# Side-chain swaps in a minibinder against a PqqD family chaperone

The target is a PqqD family peptide modification chaperone from Actinomycetota, possibly a single domain of the protein.

Target sequence: MKTADDRAVEWVDDEAVVLNPETGDLHYLNAQAAIVYALILEHGYEGGLAEARRMFGAEKGFEGQLAELLADMVERGLLVDG

Starting minibinder: NKKRRISREEFEEGVAEILRFAALLFREARRRREEEEEEEEEFLGSYFSDEEITRKVIRRIRELRELLQ

The predicted pose of the binder on its target:
């Protein structure tokens, strides 16, 4: 898995909007979800998730919410097979 | 039909401006939702835009791309 290269990302403070220009999907990420996405952008899929788990892994329900977030990103084309 | 052409830099700036506006709309919509549904906020929150807003943003970006040199 990796982030798609042709996505437009715009940051407002610590939140993010990501556009898939091929589908027109706009994906709003709150501050914590935007951090997860940014970690994947910077460190790759595996490294970014490892860092996200270090930062947030103690949060109640984190793994379930992470799985849901990642599934949404795949569905919307923000994450693709690499 | 001769239209004004834009540079790659101008195109990228135009896209960023359009998305910044969209992000502000998302922020306002989320703020209203938090007032009504504060007890259900997720730690990793993600949402999709209104389909109509998304369609308008994509059309505007495609129009910018047609002007690209």
């Amino acid at each position: 898995m990796k982030t798609a290269d042709d996505r437009a990302v715009e940051w407002v403070d610590d939140e993010a909007v990501v556009l898939n220009p091929e589908t027109g999907d706009l994906h709003y990420l709150n501050a914590q979800a935007a951090i997860v996405y940014a970690l994947i952008l910077e460190h790759g899929y595996e490294g970014g998730l490892a860092e996200a788990r270090r930062m947030f892994g103690a949060e109640k329900g984190f793994e379930g919410q992470l799985a849901e977030l990642l599934a949404d990103m795949v569905e919307r084309g923000l994450l693709v097979d690499g | 039909n001769k239209k004004r052409r834009i540079s790659r830099e101008e195109f990228e700036e135009g896209v960023a401006e359009i998305l910044r506006f969209a992000a502000l709309l998302f922020r306002e919509a989320r703020r209203r939702r938090e007032e009504e549904e504060e007890e259900e906020e997720e730690f990793l929150g993600s949402y999709f835009s209104d389909e109509e807003i998304t369609r308008k943003v994509i059309r505007r970006i495609r129009e910018l791309r047609e002007l690209l040199q």

All structures and outcomes described here come from computational prediction, and none has been measured.

## The binder's helices and connecting loop

Round 1 combines A22L, A23T, E42K and L44V, and predicted affinity falls. The variant has no reliable placement on the target, so only the old contacts can be read. Binder A22 and E42 make little contact, while A23, in the first helix, rests on target V12 and V17. Binder L44, in the loop, nestles among target Q32, A33, F62, Q65, L66 and L69. A shorter valine may underfill that pocket, but no single swap can be blamed.

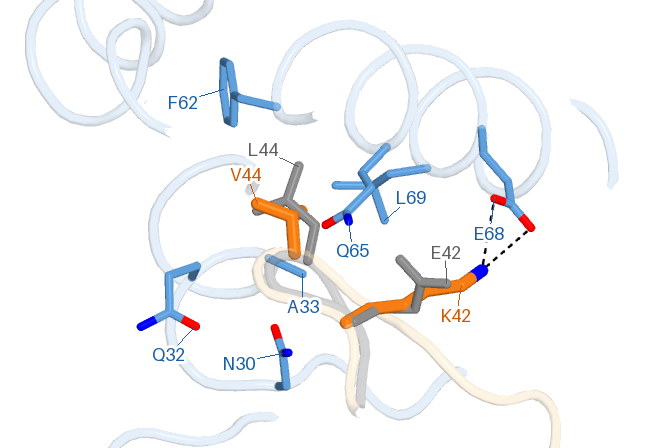
L44V and E42K near target N30, Q32, F62 and Q65, with old side chains in gray, new ones in orange and target residues in blue. Throughout, dashed lines are the polar contacts of just the one model drawn; only those that persist from model to model count as bonds in the text.

Round 2 makes L19K, F26K, R30E and F43Q, which together are predicted to be severely damaging. Again the model cannot place the binder with confidence. In the parent sequence, the best design so far, binder L19 lies on target A8, E10 and L19, binder F26 on target V17, L26 and Y28, and binder F43 on target Q32, F56, E59 and F62. All become polar or charged, while R30E reverses a charge paired with target E15. Any of these changes could contribute.

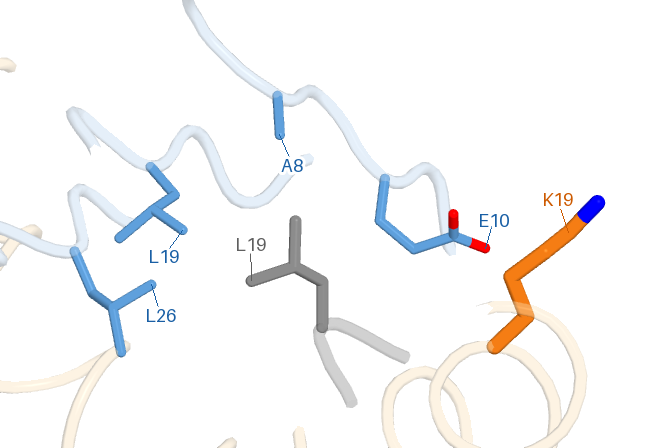
L19K near target A8, E10, L19 and L26, with the variant laid onto the earlier design's pose.

In round 3, I58L alone is predicted to be advantageous. Both side chains sit in the binder's second helix and touch target G24. Leucine generally suits a helix better than isoleucine, but the contacts themselves do not explain the gain. L58 enters the parent sequence.

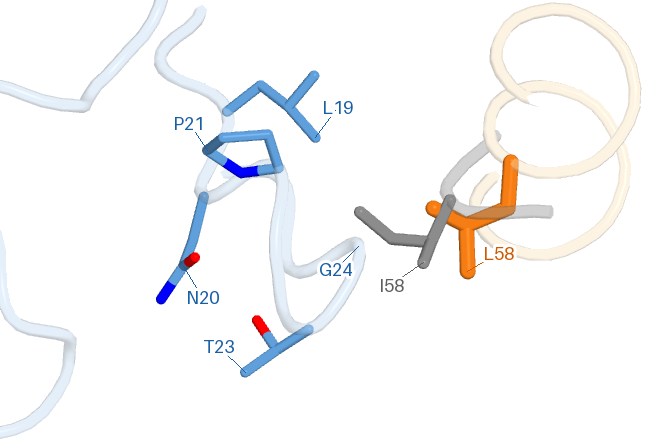
I58L beside target P21, T23 and G24.

Round 4 brings E41Q, F43Y, S49V and I53V, and predicted affinity hardly moves. Binder Y43 keeps the phenylalanine's contacts except that with target F62, and V49 retains the backbone hydrogen bond to target L26. Binder Q41 gives up a hydrogen bond to target N30, and V53 loses a marginal contact with target L26. The loop seems to accommodate these modest changes, although opposing effects could cancel. The parent sequence stays as it is.

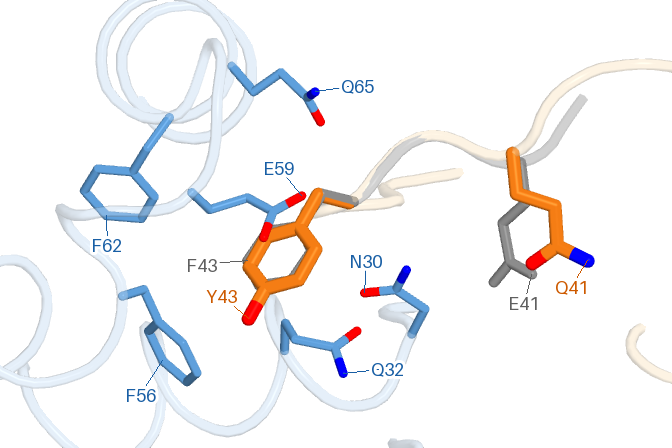
F43Y and E41Q with target N30, Q32, F56, E59, F62 and Q65.

With F26L, F43Y, L44A and L58M in round 5, predicted affinity falls steeply. No dependable pose emerges. Since Y43 appears in the tolerated set of round 4, suspicion rests more on the other swaps. L44A removes most of the side chain from the pocket around target F62 and L66, and F26L takes a ring away from target L26 and Y28, but their effects are not separated here.

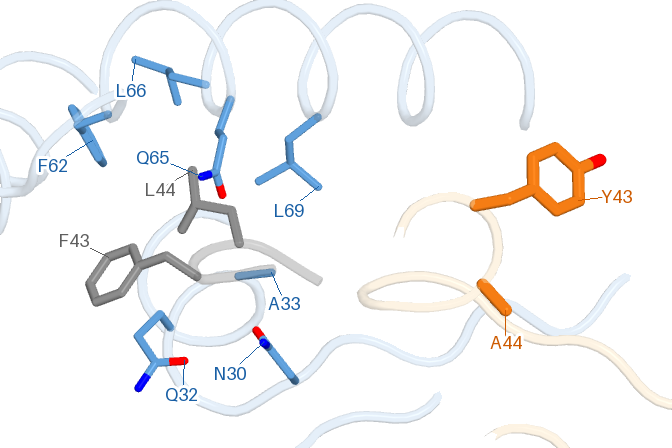
L44A and F43Y near target Q32, A33, F62, L66 and L69, with the variant laid onto the earlier design's pose.

Round 6 tests A23I, which is predicted to be tolerated. Where the alanine touches target V12, the isoleucine also reaches W11, A16 and V17. These target strands evidently have room for a larger hydrophobic group, yet the added contact brings no clear predicted benefit, and the swap is not kept.

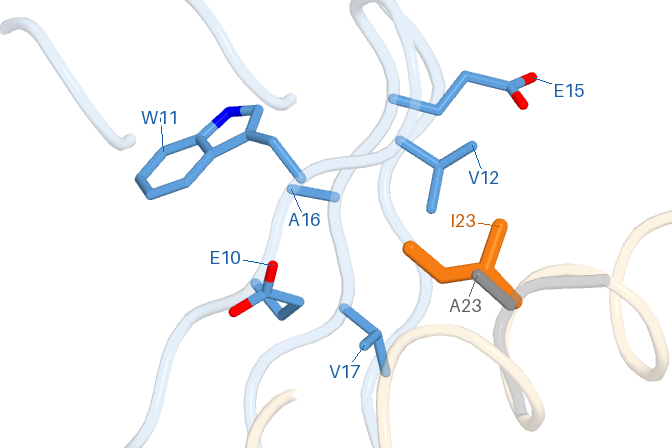
A23I against target W11, V12, A16 and V17.

## The loop along target L26 to Y28

In round 7, S49I raises predicted affinity. The binder's backbone still hydrogen-bonds to that of target L26, and the side chain now touches target Y28 as well as L26. Isoleucine favors an extended backbone and probably covers this nonpolar patch better than serine, or than the smaller valine in round 4. I49 is carried forward.

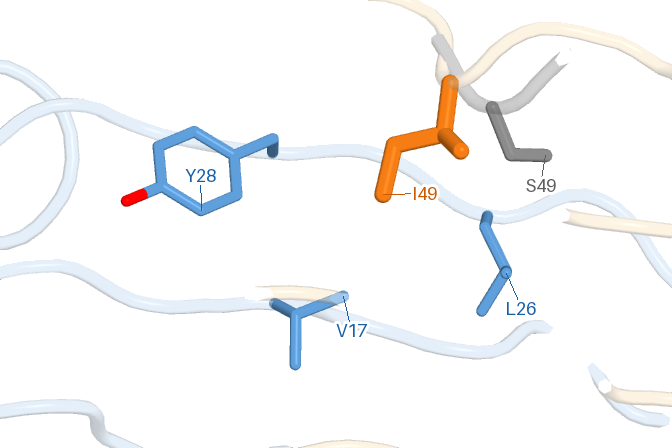
S49I beside target V17, L26 and Y28.

F48E, in round 8, leaves predicted affinity about level. The binder's phenylalanine leans on target R76, whereas the glutamate forms a salt bridge with it but also approaches the negative target D25. The attraction may be offset by that repulsion and by the loss of the ring. The parent sequence retains F48.

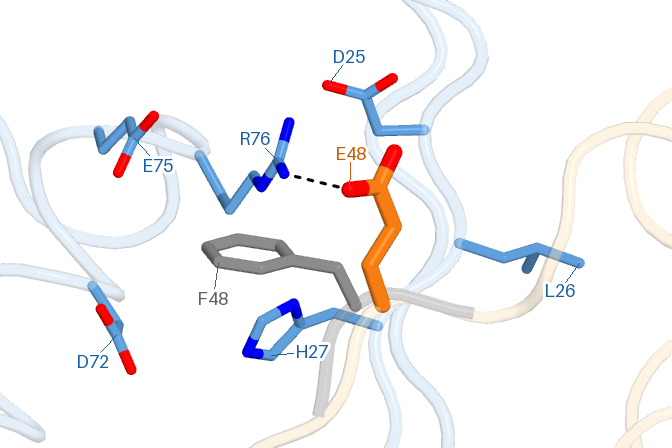
F48E among target D25, H27, D72 and R76.

Round 9 introduces Y47V, a swap predicted to be damaging. The backbone hydrogen bond to target Y28 survives, but valine no longer rests against that residue as tyrosine does. Binder R27 also loses its hydrogen bonds to target V12 and Y28. In this arrangement of the loop, the ring appears to support both local packing and the seating of the first helix, and Y47 stays.

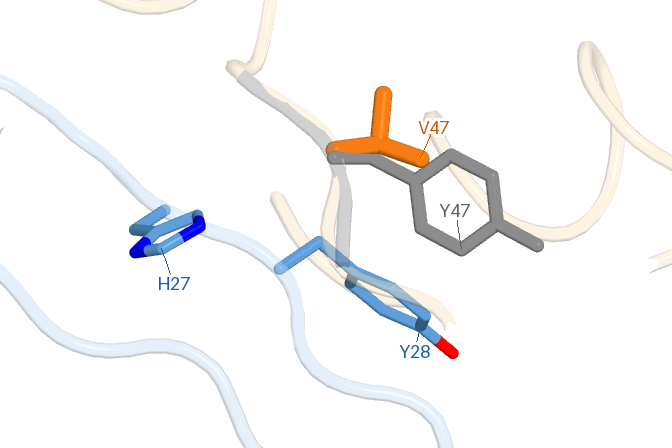
Y47V next to target H27 and Y28.

## The target's strands and the edge at N30

Round 10 joins L19I, L24A, E41Q and G45H, and the set is predicted to be highly damaging. The binder's position becomes uncertain. In the parent sequence, binder L19 touches target E10 and L19, binder L24 touches target V12, and binder E41 and G45 hydrogen-bond to target N30. Glycine bonds through its backbone and may need a geometry that histidine adopts poorly, although the changes in the helix could matter as much.

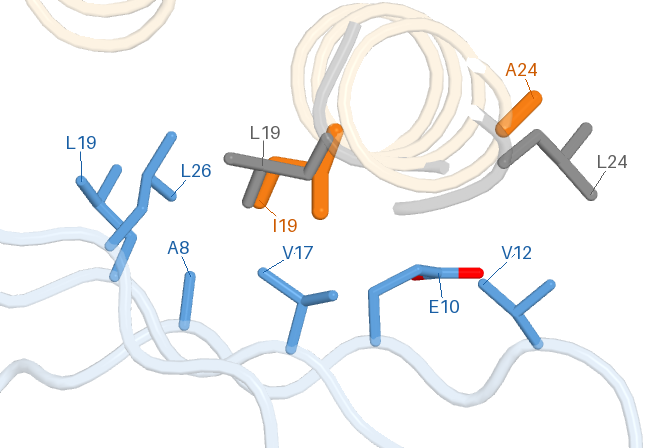
L19I and L24A near target A8, E10, V12, V17 and L19.

Predicted affinity falls in round 11 with R27E. The binder's arginine forms salt bridges with target D13 and E15 and hydrogen-bonds to target Y28 and the backbone of V12. Glutamate loses all of these and places a negative charge near target E15. This acidic patch appears to favor a positive partner, and R27 is retained.

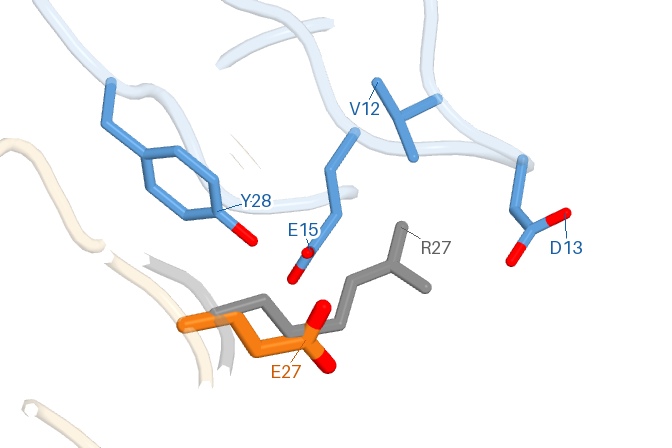
R27E facing target V12, D13, E15 and Y28.

Round 12 makes I49R, and predicted affinity drops sharply. Binder I49 lies on target L26 and Y28 and pairs with the L26 backbone, whereas arginine holds no lasting contact. Serine, valine and isoleucine all maintain that pairing in earlier rounds, so the likely problem is a long, charged side chain on a nonpolar patch, possibly also repelled by nearby target R76. The swap is dropped.

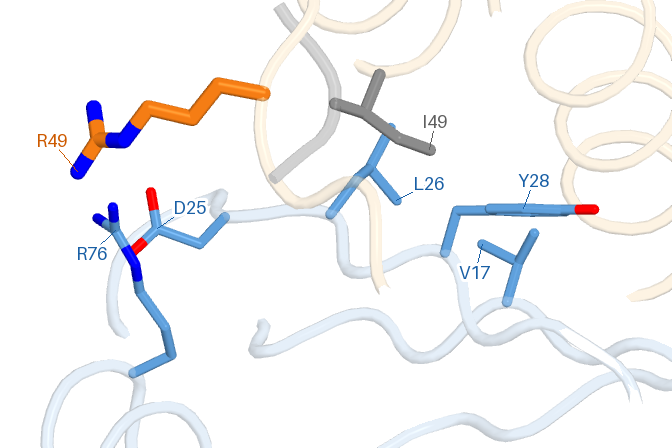
I49R near target D25, L26, Y28 and R76.

Round 13 combines A23I, Y47V, F48E and I49S, and predicted affinity rises substantially. Binder I23 spreads over target W11, V12, E15, A16 and V17, and the loop changes its alignment. Binder E48 takes over from position 47 the backbone hydrogen bond and side-chain contact with target Y28. Binder V47 now sits against target H27, L29 and R76, and binder S49 leaves target L26 to hydrogen-bond with R76.

Taken singly, A23I and F48E are predicted to be neutral and Y47V damaging, while I49S undoes an earlier gain. The benefit therefore seems to arise from the combination, plausibly because the loop slips by one residue and gives its side chains new surroundings. All four swaps pass into the parent sequence.

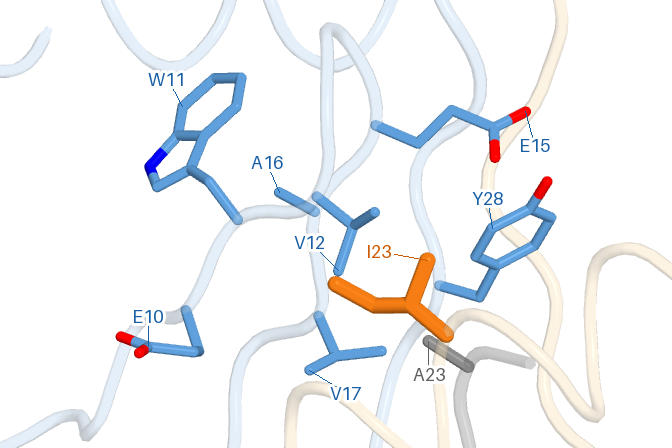
A23I with target W11, V12, E15, A16, V17 and Y28.

## Hydrophobic contacts on the target's helices and strands

In round 14, F43Q is predicted to be damaging. Binder F43 lies against target Q32, F56 and E59, and its backbone bonds to target Q65. Glutamine keeps none of this, the binder shifts, and neighboring binder L44 loses its contacts with target Q32 and A33. The ring probably helps seat this part of the loop, and it is kept.

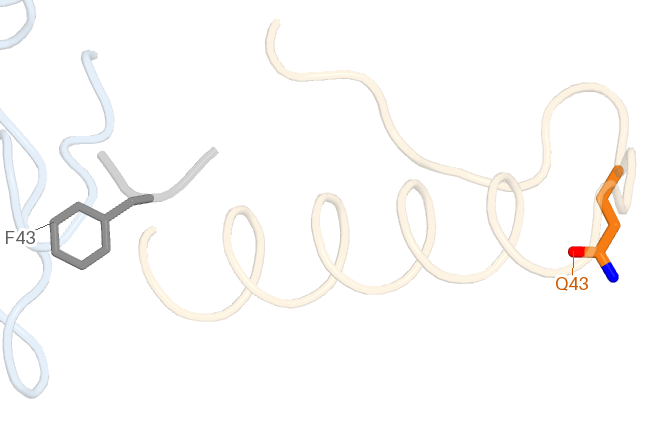
F43Q, with the old binder laid onto the new pose and no target residue close enough to be drawn.

Round 15 trims the first helix with I23V, which is predicted to be tolerated. Valine loses contact with target W11 but still touches V12, E15, A16 and V17. As in round 6, the exact size of this small hydrophobic group seems to matter little. The parent sequence keeps I23.

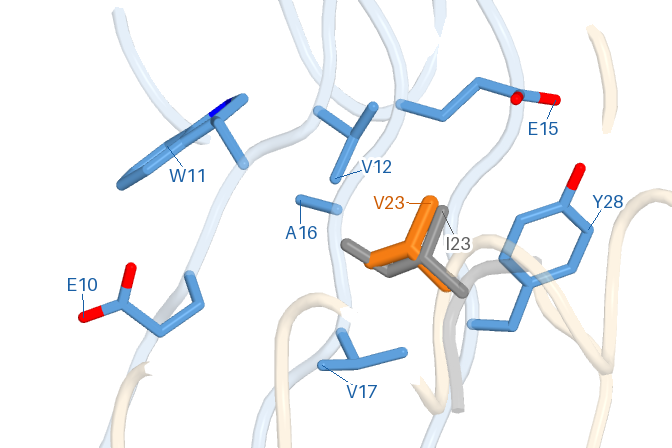
I23V against target W11, V12, E15, A16 and V17.

Round 16 tries F43D, and predicted affinity falls. As with glutamine, the position detaches from target Q32, F56, E59 and Q65, the pose shifts, and binder L44 loses the same contacts. Because neutral and acidic replacements behave alike, while tyrosine preserves most of the packing in round 4, the missing ring is a likelier cause than charge. F43 remains.

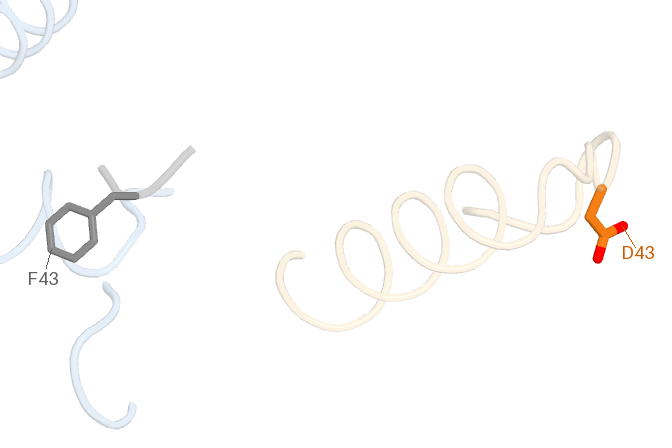
F43D, with the old binder laid onto the new pose and no target residue near enough to show.

F26L, in round 17, lowers predicted affinity steeply. Binder F26 spans target V17, L26 and Y28, but leucine reaches only Y28. Farther away, backbone hydrogen bonds from binder L44 to target A33 and from binder S46 to target N30 disappear. Hydrophobicity alone seems insufficient here, with the ring's breadth needed to cover the patch. This may also contribute to the outcome of round 5, and the swap is not adopted.

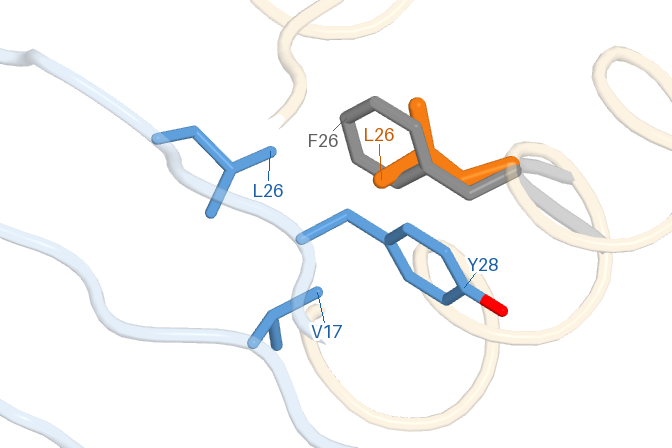
F26L over target V17, L26 and Y28.

## The assembled interface

The best design overall comes from round 13 and differs from the start by A23I, Y47V, F48E and I58L. Its interface is modelled with confidence, and its predicted affinity is far higher than that of the starting design.

Final sequence: NKKRRISREEFEEGVAEILRFAILLFREARRRREEEEEEEEEFLGSVESDEEITRKVLRRIRELRELLQ

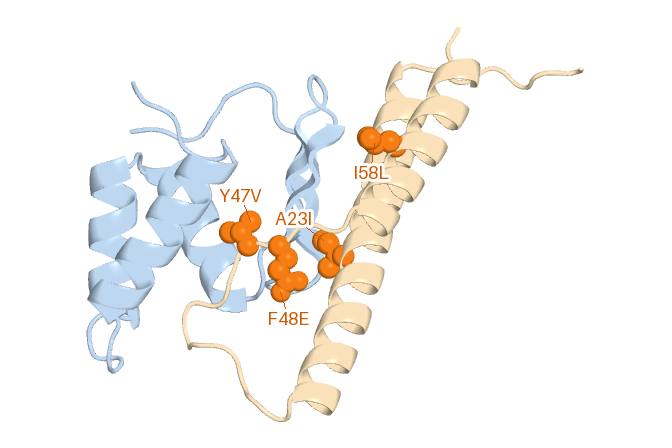
The whole final complex, with the target in pale blue, the binder in pale orange and the side chains that differ from the start as orange spheres.

On the binder's first helix, the predictions favor phenylalanine at position 26 over target V17, L26 and Y28, and arginine at 27 facing target D13 and E15. Binder position 23 accepts alanine, valine or isoleucine, and on the second helix leucine is preferred to isoleucine at 58, beside target G24.

In the binder's loop, they favor an aromatic ring at 43 against target F56. Leucine at 44 fills the pocket by target F62 and L66, and leucine at 19 in the first helix covers target A8 and L19, though neither is tested alone. Binder positions 47 to 49 are best chosen together, so that the backbone pairs with the target strand at Y28: Y47 and I49 suit the original alignment, while V47, E48 and S49 suit the shifted one found in the best design.

The predictions argue against leucine at binder position 26, an acid at 27, small or flexible polar replacements for the ring at 43, and arginine at 49.